# Side-chain changes in a minibinder against the phosphocarrier protein HPr

Target, HPr from Eubacteriales incertae sedis: MAEMHTKIKNKTGLHARPASAFTEFCKGYPNEITLLNGEKEINPKSIISILAGGISKGTELKVVVEGEDAGKVCREIAGFLDGLEG

Starting minibinder, 91 residues: SLRAKRILKKFKKLEKEFEKLEKENKKFNSEEVKKILKGAKLLGKLLKDDIEVILKEPKGDPEAEYKEIEKAIDVFEDFLKEIKAELKKMQ

In silico complex, binder last:
Amino acid sequence: MAEMHTKIKNKTGLHARPASAFTEFCKGYPNEITLLNGEKEINPKSIISILAGGISKGTELKVVVEGEDAGKVCREIAGFLDGLEG
Amino acid sequence: SLRAKRILKKFKKLEKEFEKLEKENKKFNSEEVKKILKGAKLLGKLLKDDIEVILKEPKGDPEAEYKEIEKAIDVFEDFLKEIKAELKKMQ
């Protein structure tokens, strides 16, 4: 298990267009992945979970990854979120 | 359930709106138009797959899950309005 904290910096957050790309990105990992927005658990492999998750500019997320290579996978997911534009 | 039927009806309406938008804009041989339409198609596919799974086998509180689906469909609707306006500007 690995976890990292990240803060959403881009203006529009994880809205429709980047949300689709992010969901596809996370689906490429076999690991179990959870995003925590405070107490709210978000499954990034579910587009519905992401869009309902309230992830906007300034949102602090904890990325939790289980399974093999969890540390590397966690850093790659946090890196994706750090690189959001728009 | 009646709520599930309303969800499916609204999602199918939005799918038809996207298909019309895609057909109307296929004439443009622009990489920018292709990217916009590809992004919307991906979102629609992801939504369709997730909606089908949740409505077939809800895992938790059905009311909470229906509420999340409805929020996601509203986002898809707003997104289609945004790209429709964006594509119109490119004409």

The site on HPr combined a hydrophobic patch (Ile47, Ile48, Leu51 and Ala52, beside the loop residue Ser46) with a more polar, mostly helical stretch from His15 to Lys27. From the binder's second helix, Leu43, Leu46 and Leu47 gathered around target Ile47, while Asp50 hydrogen-bonded to target Ser46 and the Ile47 backbone. From its third helix, Ile69, Ala72 and Val75 covered target Ile48 and Leu51, and Phe79 and Glu86 met target Arg17.

All structures and binding outcomes here were predicted by computation, and none was measured in an experiment. Every change was made to the binder, and each candidate was built from and compared with the current lead, initially the starting design.

## Candidate 1: leucine 46 to glutamine, alanine 72 to leucine, phenylalanine 79 to tyrosine

This candidate ranked far lower and had no reliable binding pose. Binder Leu46 had rested on target Ser20, Glu24 and Ile47, Ala72 on target Ile48 and Leu51, and Phe79 on target Ala16 and Arg17. Added polarity or crowding could have been responsible.

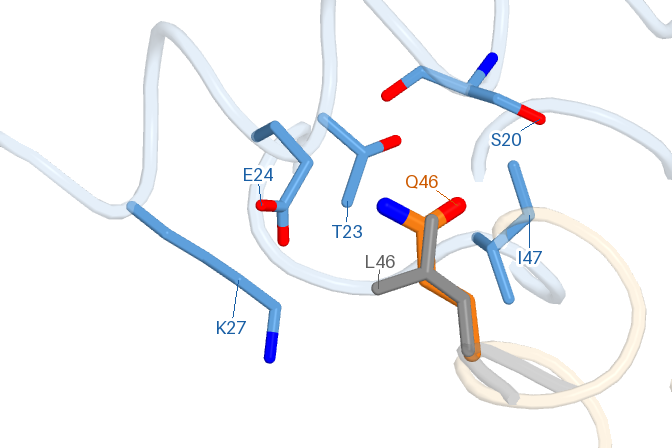
Leucine 46 to glutamine overlaid on the earlier pose, with the old side chain gray, the new one orange, and target residues including Ser20, Glu24 and Ile47 blue. The close-ups each come from a single predicted structure, whose polar contacts are dashed; only those that persist from model to model count as bonds in the text.

## Candidate 2: leucine 43 to lysine, glutamate 52 to arginine, glutamate 82 to aspartate

Predicted affinity was much lower, and the binder could not be placed with confidence. Of the three original residues, only Leu43 had steadily touched HPr, at Ala16 and Ile47. Burying a charge there would probably be costly, although the other changes may have contributed.

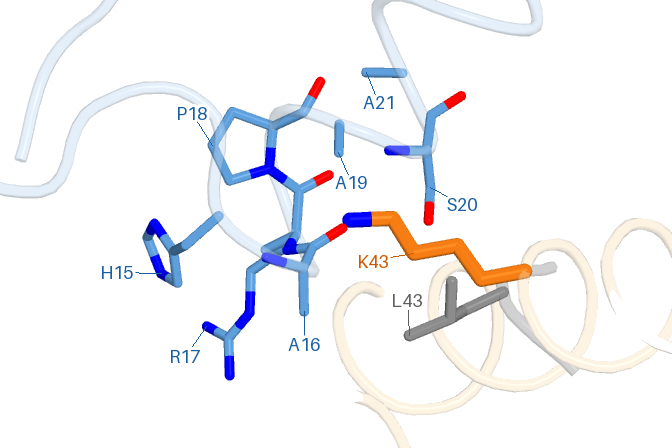
Leucine 43 to lysine overlaid on the earlier pose, near target Ala16, Arg17 and Ser20.

## Candidate 3: leucine 46 to serine

This single change was predicted to destabilize the complex severely, leaving no dependable pose. Small, polar serine probably could not fill the space that leucine had occupied between target Ser20, Glu24 and Ile47.

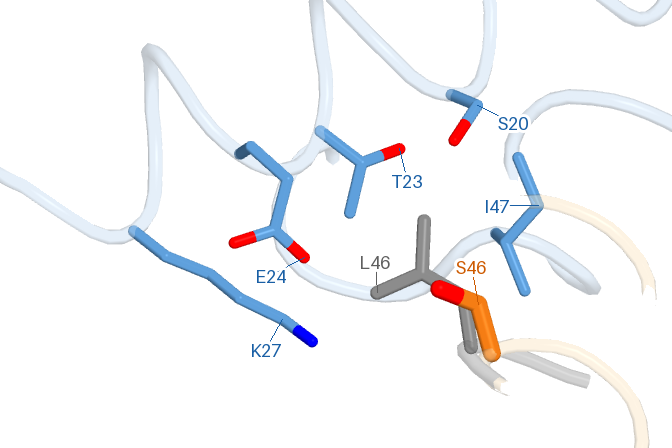
Leucine 46 to serine, with target Ser20, Glu24 and Ile47.

## Candidate 4: leucine 43 to histidine, aspartate 50 to glutamate, isoleucine 83 to leucine

The combination ranked far below the current lead, and its placement was uncertain. It altered a hydrophobic contact with target Ala16 and Ile47, the hydrogen-bond partner of target Ser46, and a marginal contact with target Arg17. Their effects could not be separated.

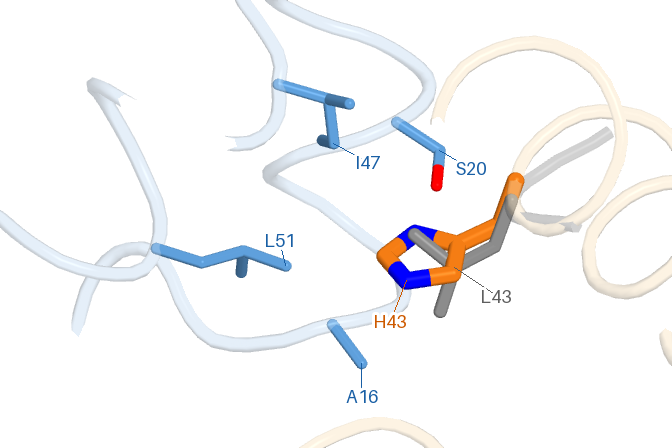
Leucine 43 to histidine overlaid on the earlier pose, near target Ala16, Ile47 and Leu51.

## Candidate 5: leucine 43 to lysine, alanine 64 to aspartate, isoleucine 69 to leucine

Much weaker binding was predicted, with no clear docking arrangement. Lysine again replaced a leucine facing nonpolar target residues, a plausible cause. However, binder Ile69 had also touched target Ile48, while Ala64 had made no steady contact.

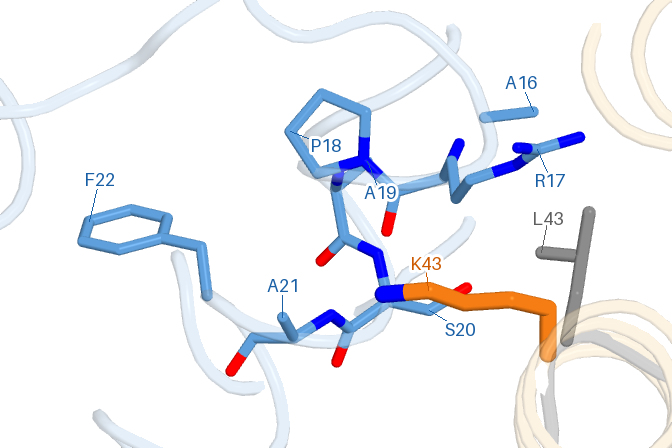
Leucine 43 to lysine overlaid on the earlier pose, beside target Ala16 through Phe22.

## Candidate 6: leucine 43 to serine, aspartate 50 to glycine, alanine 72 to leucine

These changes ranked far lower and yielded no trustworthy pose. Serine offered less surface to target Ile47, glycine removed the carboxylate that had bonded to target Ser46, and leucine added bulk facing target Ile48 and Leu51. Any of these might have hurt.

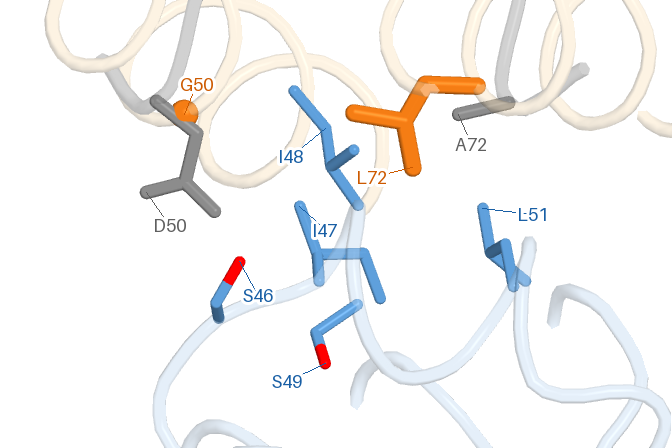
Aspartate 50 to glycine and alanine 72 to leucine overlaid on the earlier pose, near target Ser46, Ile48 and Leu51.

## Candidate 7: aspartate 50 to glutamate

This candidate was predicted to bind more tightly and became the current lead. Glu50 kept the hydrogen bonds to target Ser46 and the Ile47 backbone and added one to the Ile48 backbone. Exposed backbone NH groups at the start of a helix suit a carboxylate, and the longer side chain may have reached them better. Binder Leu47 also gained contact with target Leu51, while Leu42 lost target Glu24.

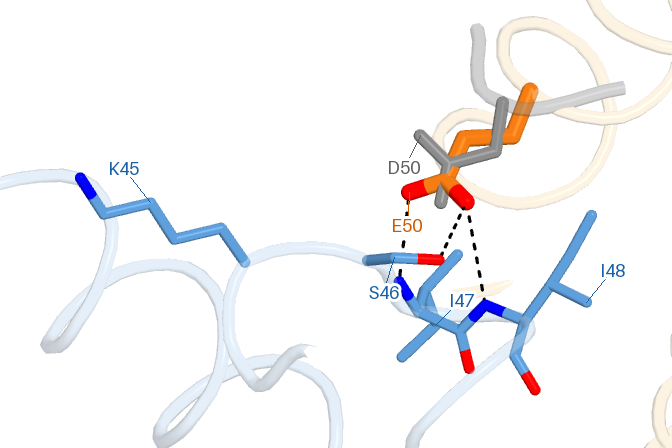
Aspartate 50 to glutamate, with target Ser46, Ile47 and Ile48.

## Candidate 8: leucine 46 to histidine, glutamate 50 to serine, isoleucine 83 to leucine

Predicted affinity fell sharply, and no pose was convincing. Serine probably could not reproduce glutamate's hydrogen bonds, and histidine may have fitted poorly against target Ser20 and Ile47. Binder Ile83 had only grazed target Arg17.

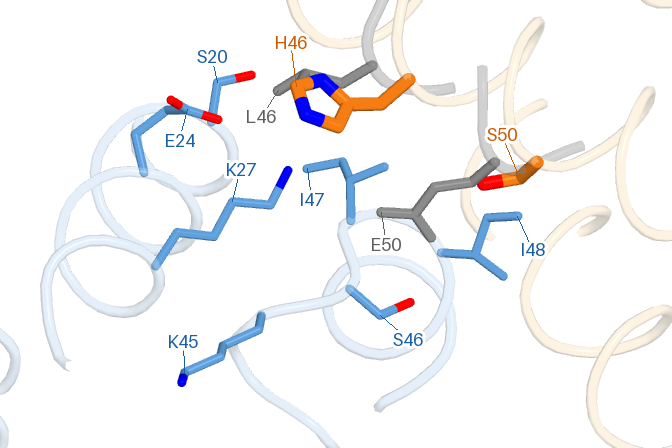
Glutamate 50 to serine and leucine 46 to histidine overlaid on the earlier pose, near target Ser20, Ser46 and Ile47.

## Candidate 9: glycine 39 to aspartate

The ranking was essentially unchanged, so the change was not kept. Glycine had made no steady contact, whereas aspartate lay against target Arg17 and formed a salt bridge. The cost of stripping water from both charges may have offset their attraction.

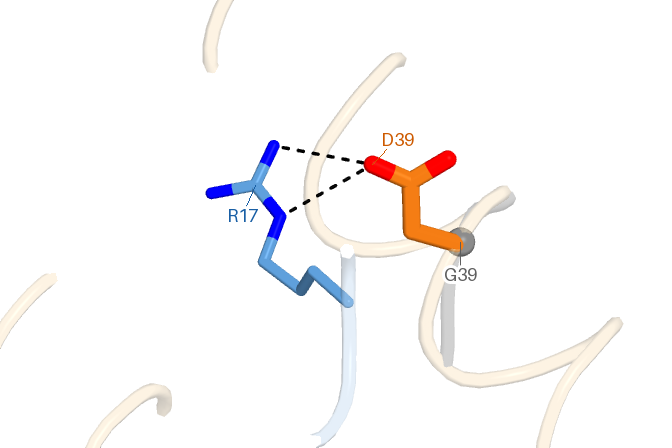
Glycine 39 to aspartate, with target Arg17.

## Candidate 10: glutamate 68 to lysine

Predicted affinity stayed about level, and the current lead remained. Both side chains touched target Ala52, suggesting that this contact depended little on charge. Binder Leu47 lost its contact with target Leu51.

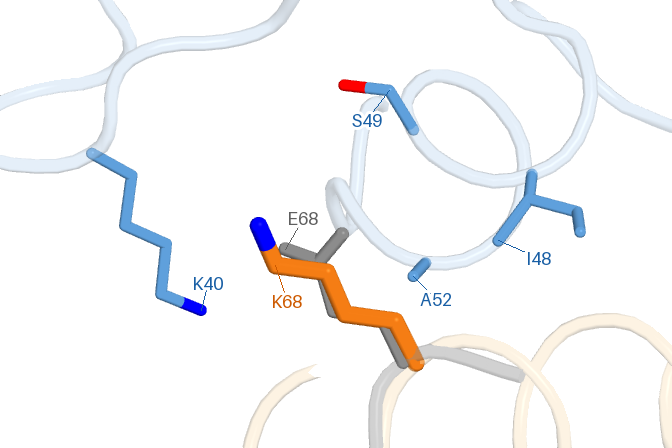
Glutamate 68 to lysine, with target Lys40, Ile48 and Ala52.

## Candidate 11: glutamate 52 to arginine

This charge reversal ranked far lower, without a reliable pose. Binder Glu52 had made no steady contact with HPr, so the contacts did not explain the result.

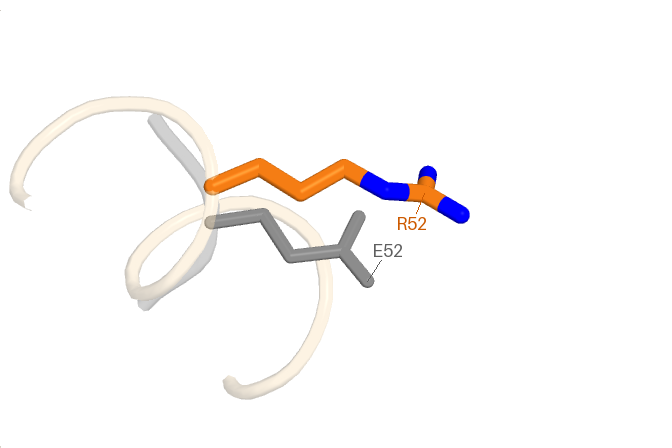
Glutamate 52 to arginine overlaid on the earlier pose, with no target residue near enough to draw.

## Candidate 12: isoleucine 54 to phenylalanine, valine 75 to histidine, glutamate 86 to lysine

Together these were predicted to destabilize the complex. His75 kept valine's contact with target Leu51 and added a hydrogen bond to its backbone. However, Lys86 gave up the salt bridge to target Arg17, and Phe54 lost a faint contact with target Ile48. Those losses may have outweighed the new bond.

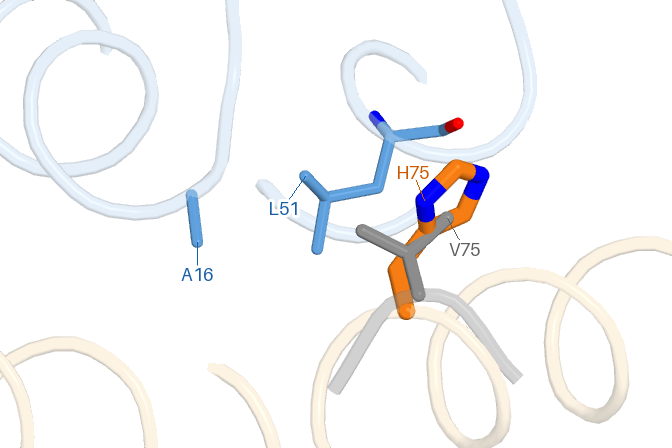
Valine 75 to histidine, with target Ala16 and Leu51.

## Candidate 13: leucine 46 to asparagine, glutamate 50 to aspartate, glutamate 86 to leucine

This candidate was predicted to bind far more weakly. Asn46 still touched target Ile47 and hydrogen-bonded to target Glu24 and Lys27, but lost leucine's packing on target Ser20. Asp50 preserved glutamate's hydrogen bonds, while Leu86 lost the salt bridge to target Arg17. The new polar contacts apparently could not compensate for what was removed.

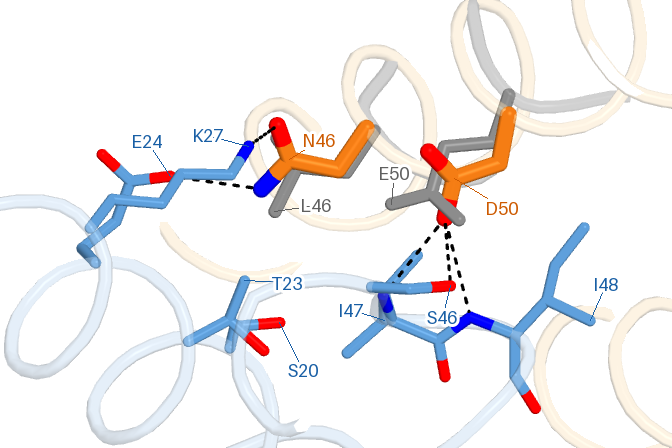
Glutamate 50 to aspartate and leucine 46 to asparagine, with target Glu24, Lys27, Ser46 and Ile47.

## Candidate 14: glycine 39 to aspartate, glutamate 50 to aspartate, glutamate 68 to lysine

The combination ranked higher and became the current lead. Asp39 formed a salt bridge with target Arg17, Asp50 retained the hydrogen bonds to target Ser46, Ile47 and Ile48, and Lys68 stayed on target Ala52. Binder Leu46 extended its contacts to target Thr23 and Lys27, and Leu42 regained target Glu24. Binder Lys71 no longer sat against target Ala52 or near the like-charged target Lys40, and Leu47 lost target Leu51.

Neither Asp39 nor Lys68 had helped alone, and Asp50 had earlier ranked below glutamate. The gain may therefore have come from a joint adjustment in how the binder sat.

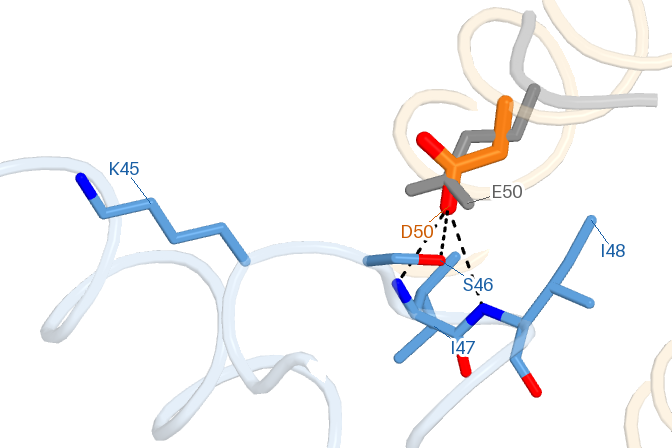
Glutamate 50 to aspartate, with target Ser46, Ile47 and Ile48.

## Candidate 15: leucine 47 to asparagine

Predicted affinity was lower. Leucine had packed against target Ile47, whereas asparagine only brushed target Ile47, Ile48 and Leu51. A polar amide probably made a poor cover for this hydrophobic patch.

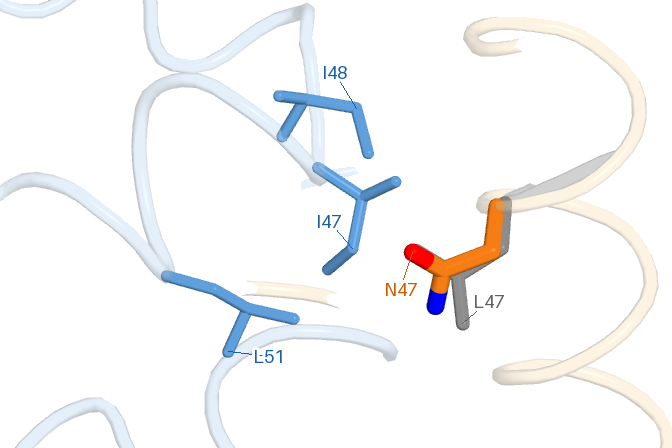
Leucine 47 to asparagine, with target Ile47, Ile48 and Leu51.

## Candidate 16: leucine 46 to serine

On this lead, too, the change ranked lower. Leucine had spanned target Ser20, Thr23, Glu24, Lys27 and Ile47, but serine reached only Ile47. Binder Leu42 and Val75 also lost contacts, suggesting that Leu46 helped seat both helices.

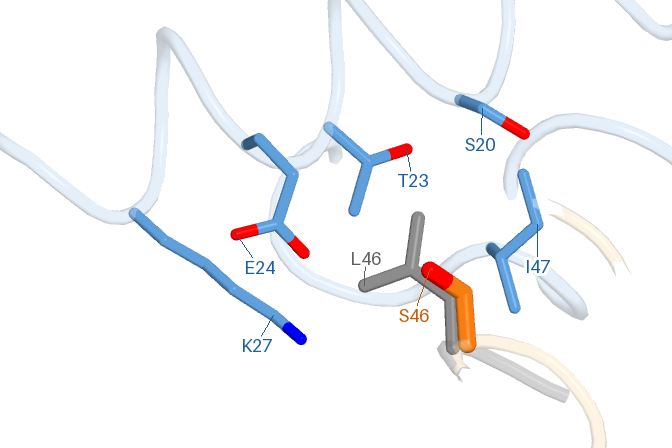
Leucine 46 to serine, with target Ser20, Thr23, Glu24, Lys27 and Ile47.

## Candidate 17: lysine 35 to arginine, lysine 71 to isoleucine, alanine 72 to proline

A large destabilization was predicted. Arg35 no longer lay near target Arg17, and position 71 remained marginal. Pro72 kept alanine's contacts with target Ile48 and Leu51, but binder Leu43, Asp50 and Val75 each lost some packing. Proline may have distorted the third helix, though it was not tested alone.

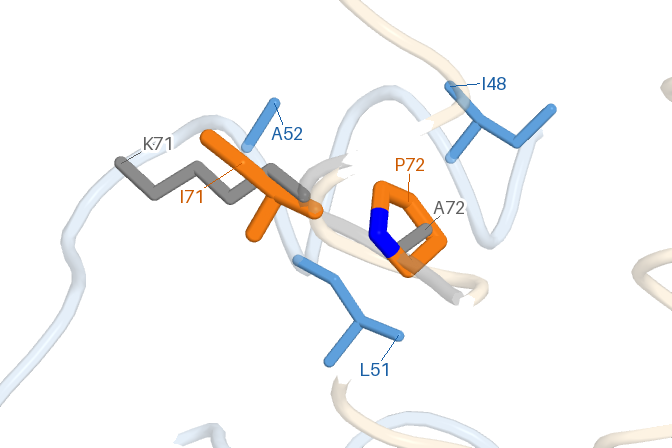
Alanine 72 to proline and lysine 71 to isoleucine, with target Ile48, Leu51 and Ala52.

## Candidate 18: aspartate 50 to proline

This candidate ranked far lower. Proline still touched target Ile47 and Ile48 but made none of aspartate's hydrogen bonds. Binder Leu43, Ile69 and Val75 lost contacts too, so helix strain may have compounded the loss of the carboxylate.

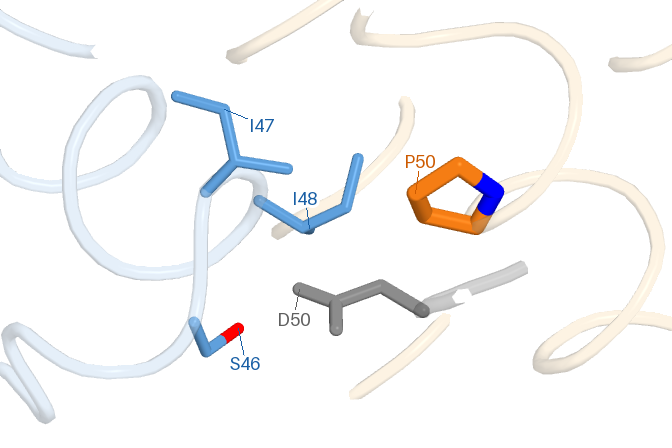
Aspartate 50 to proline, with target Ser46, Ile47 and Ile48.

## The final design

Candidate 14 was the best overall and ranked far above the start. With position 50 back at aspartate, its net changes were glycine 39 to aspartate and glutamate 68 to lysine, and its interface was predicted with confidence.

Final sequence: SLRAKRILKKFKKLEKEFEKLEKENKKFNSEEVKKILKDAKLLGKLLKDDIEVILKEPKGDPEAEYKKIEKAIDVFEDFLKEIKAELKKMQ

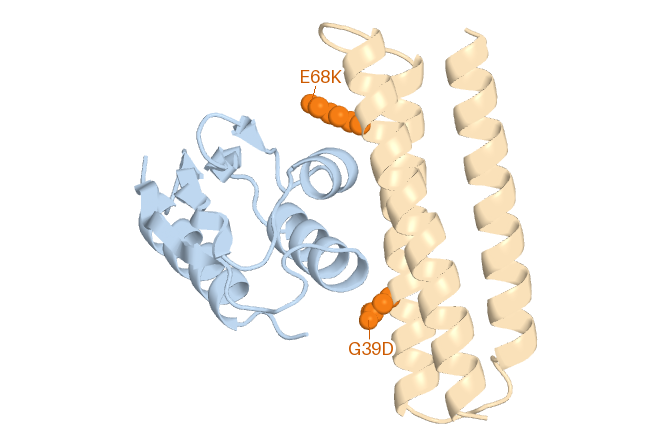
The final complex, with HPr pale blue, the binder pale orange, and side chains that differ from the start as orange spheres.

## What HPr wanted from a binder

The predictions favored leucines at binder positions 46 and 47 against target Ile47, and probably at 43, which was never changed alone. They also favored a carboxylate at position 50 to bond with target Ser46 and the adjoining backbone, with aspartate and glutamate each serving in a lead. On the third helix, the best design kept nonpolar Ile69, Ala72, Val75 and Phe79 against HPr. At the edges, it placed Asp39 by target Arg17 and Lys68 on target Ala52, changes that helped only in combination.

The predictions disfavored small or polar replacements for the central leucines, proline at position 50, and arginine at position 52, despite that position's lack of steady contacts. Candidates with leucine or proline at 72, or without Glu86, also ranked lower, although each carried other changes. Extra hydrogen bonds or salt bridges did not by themselves ensure higher predicted affinity.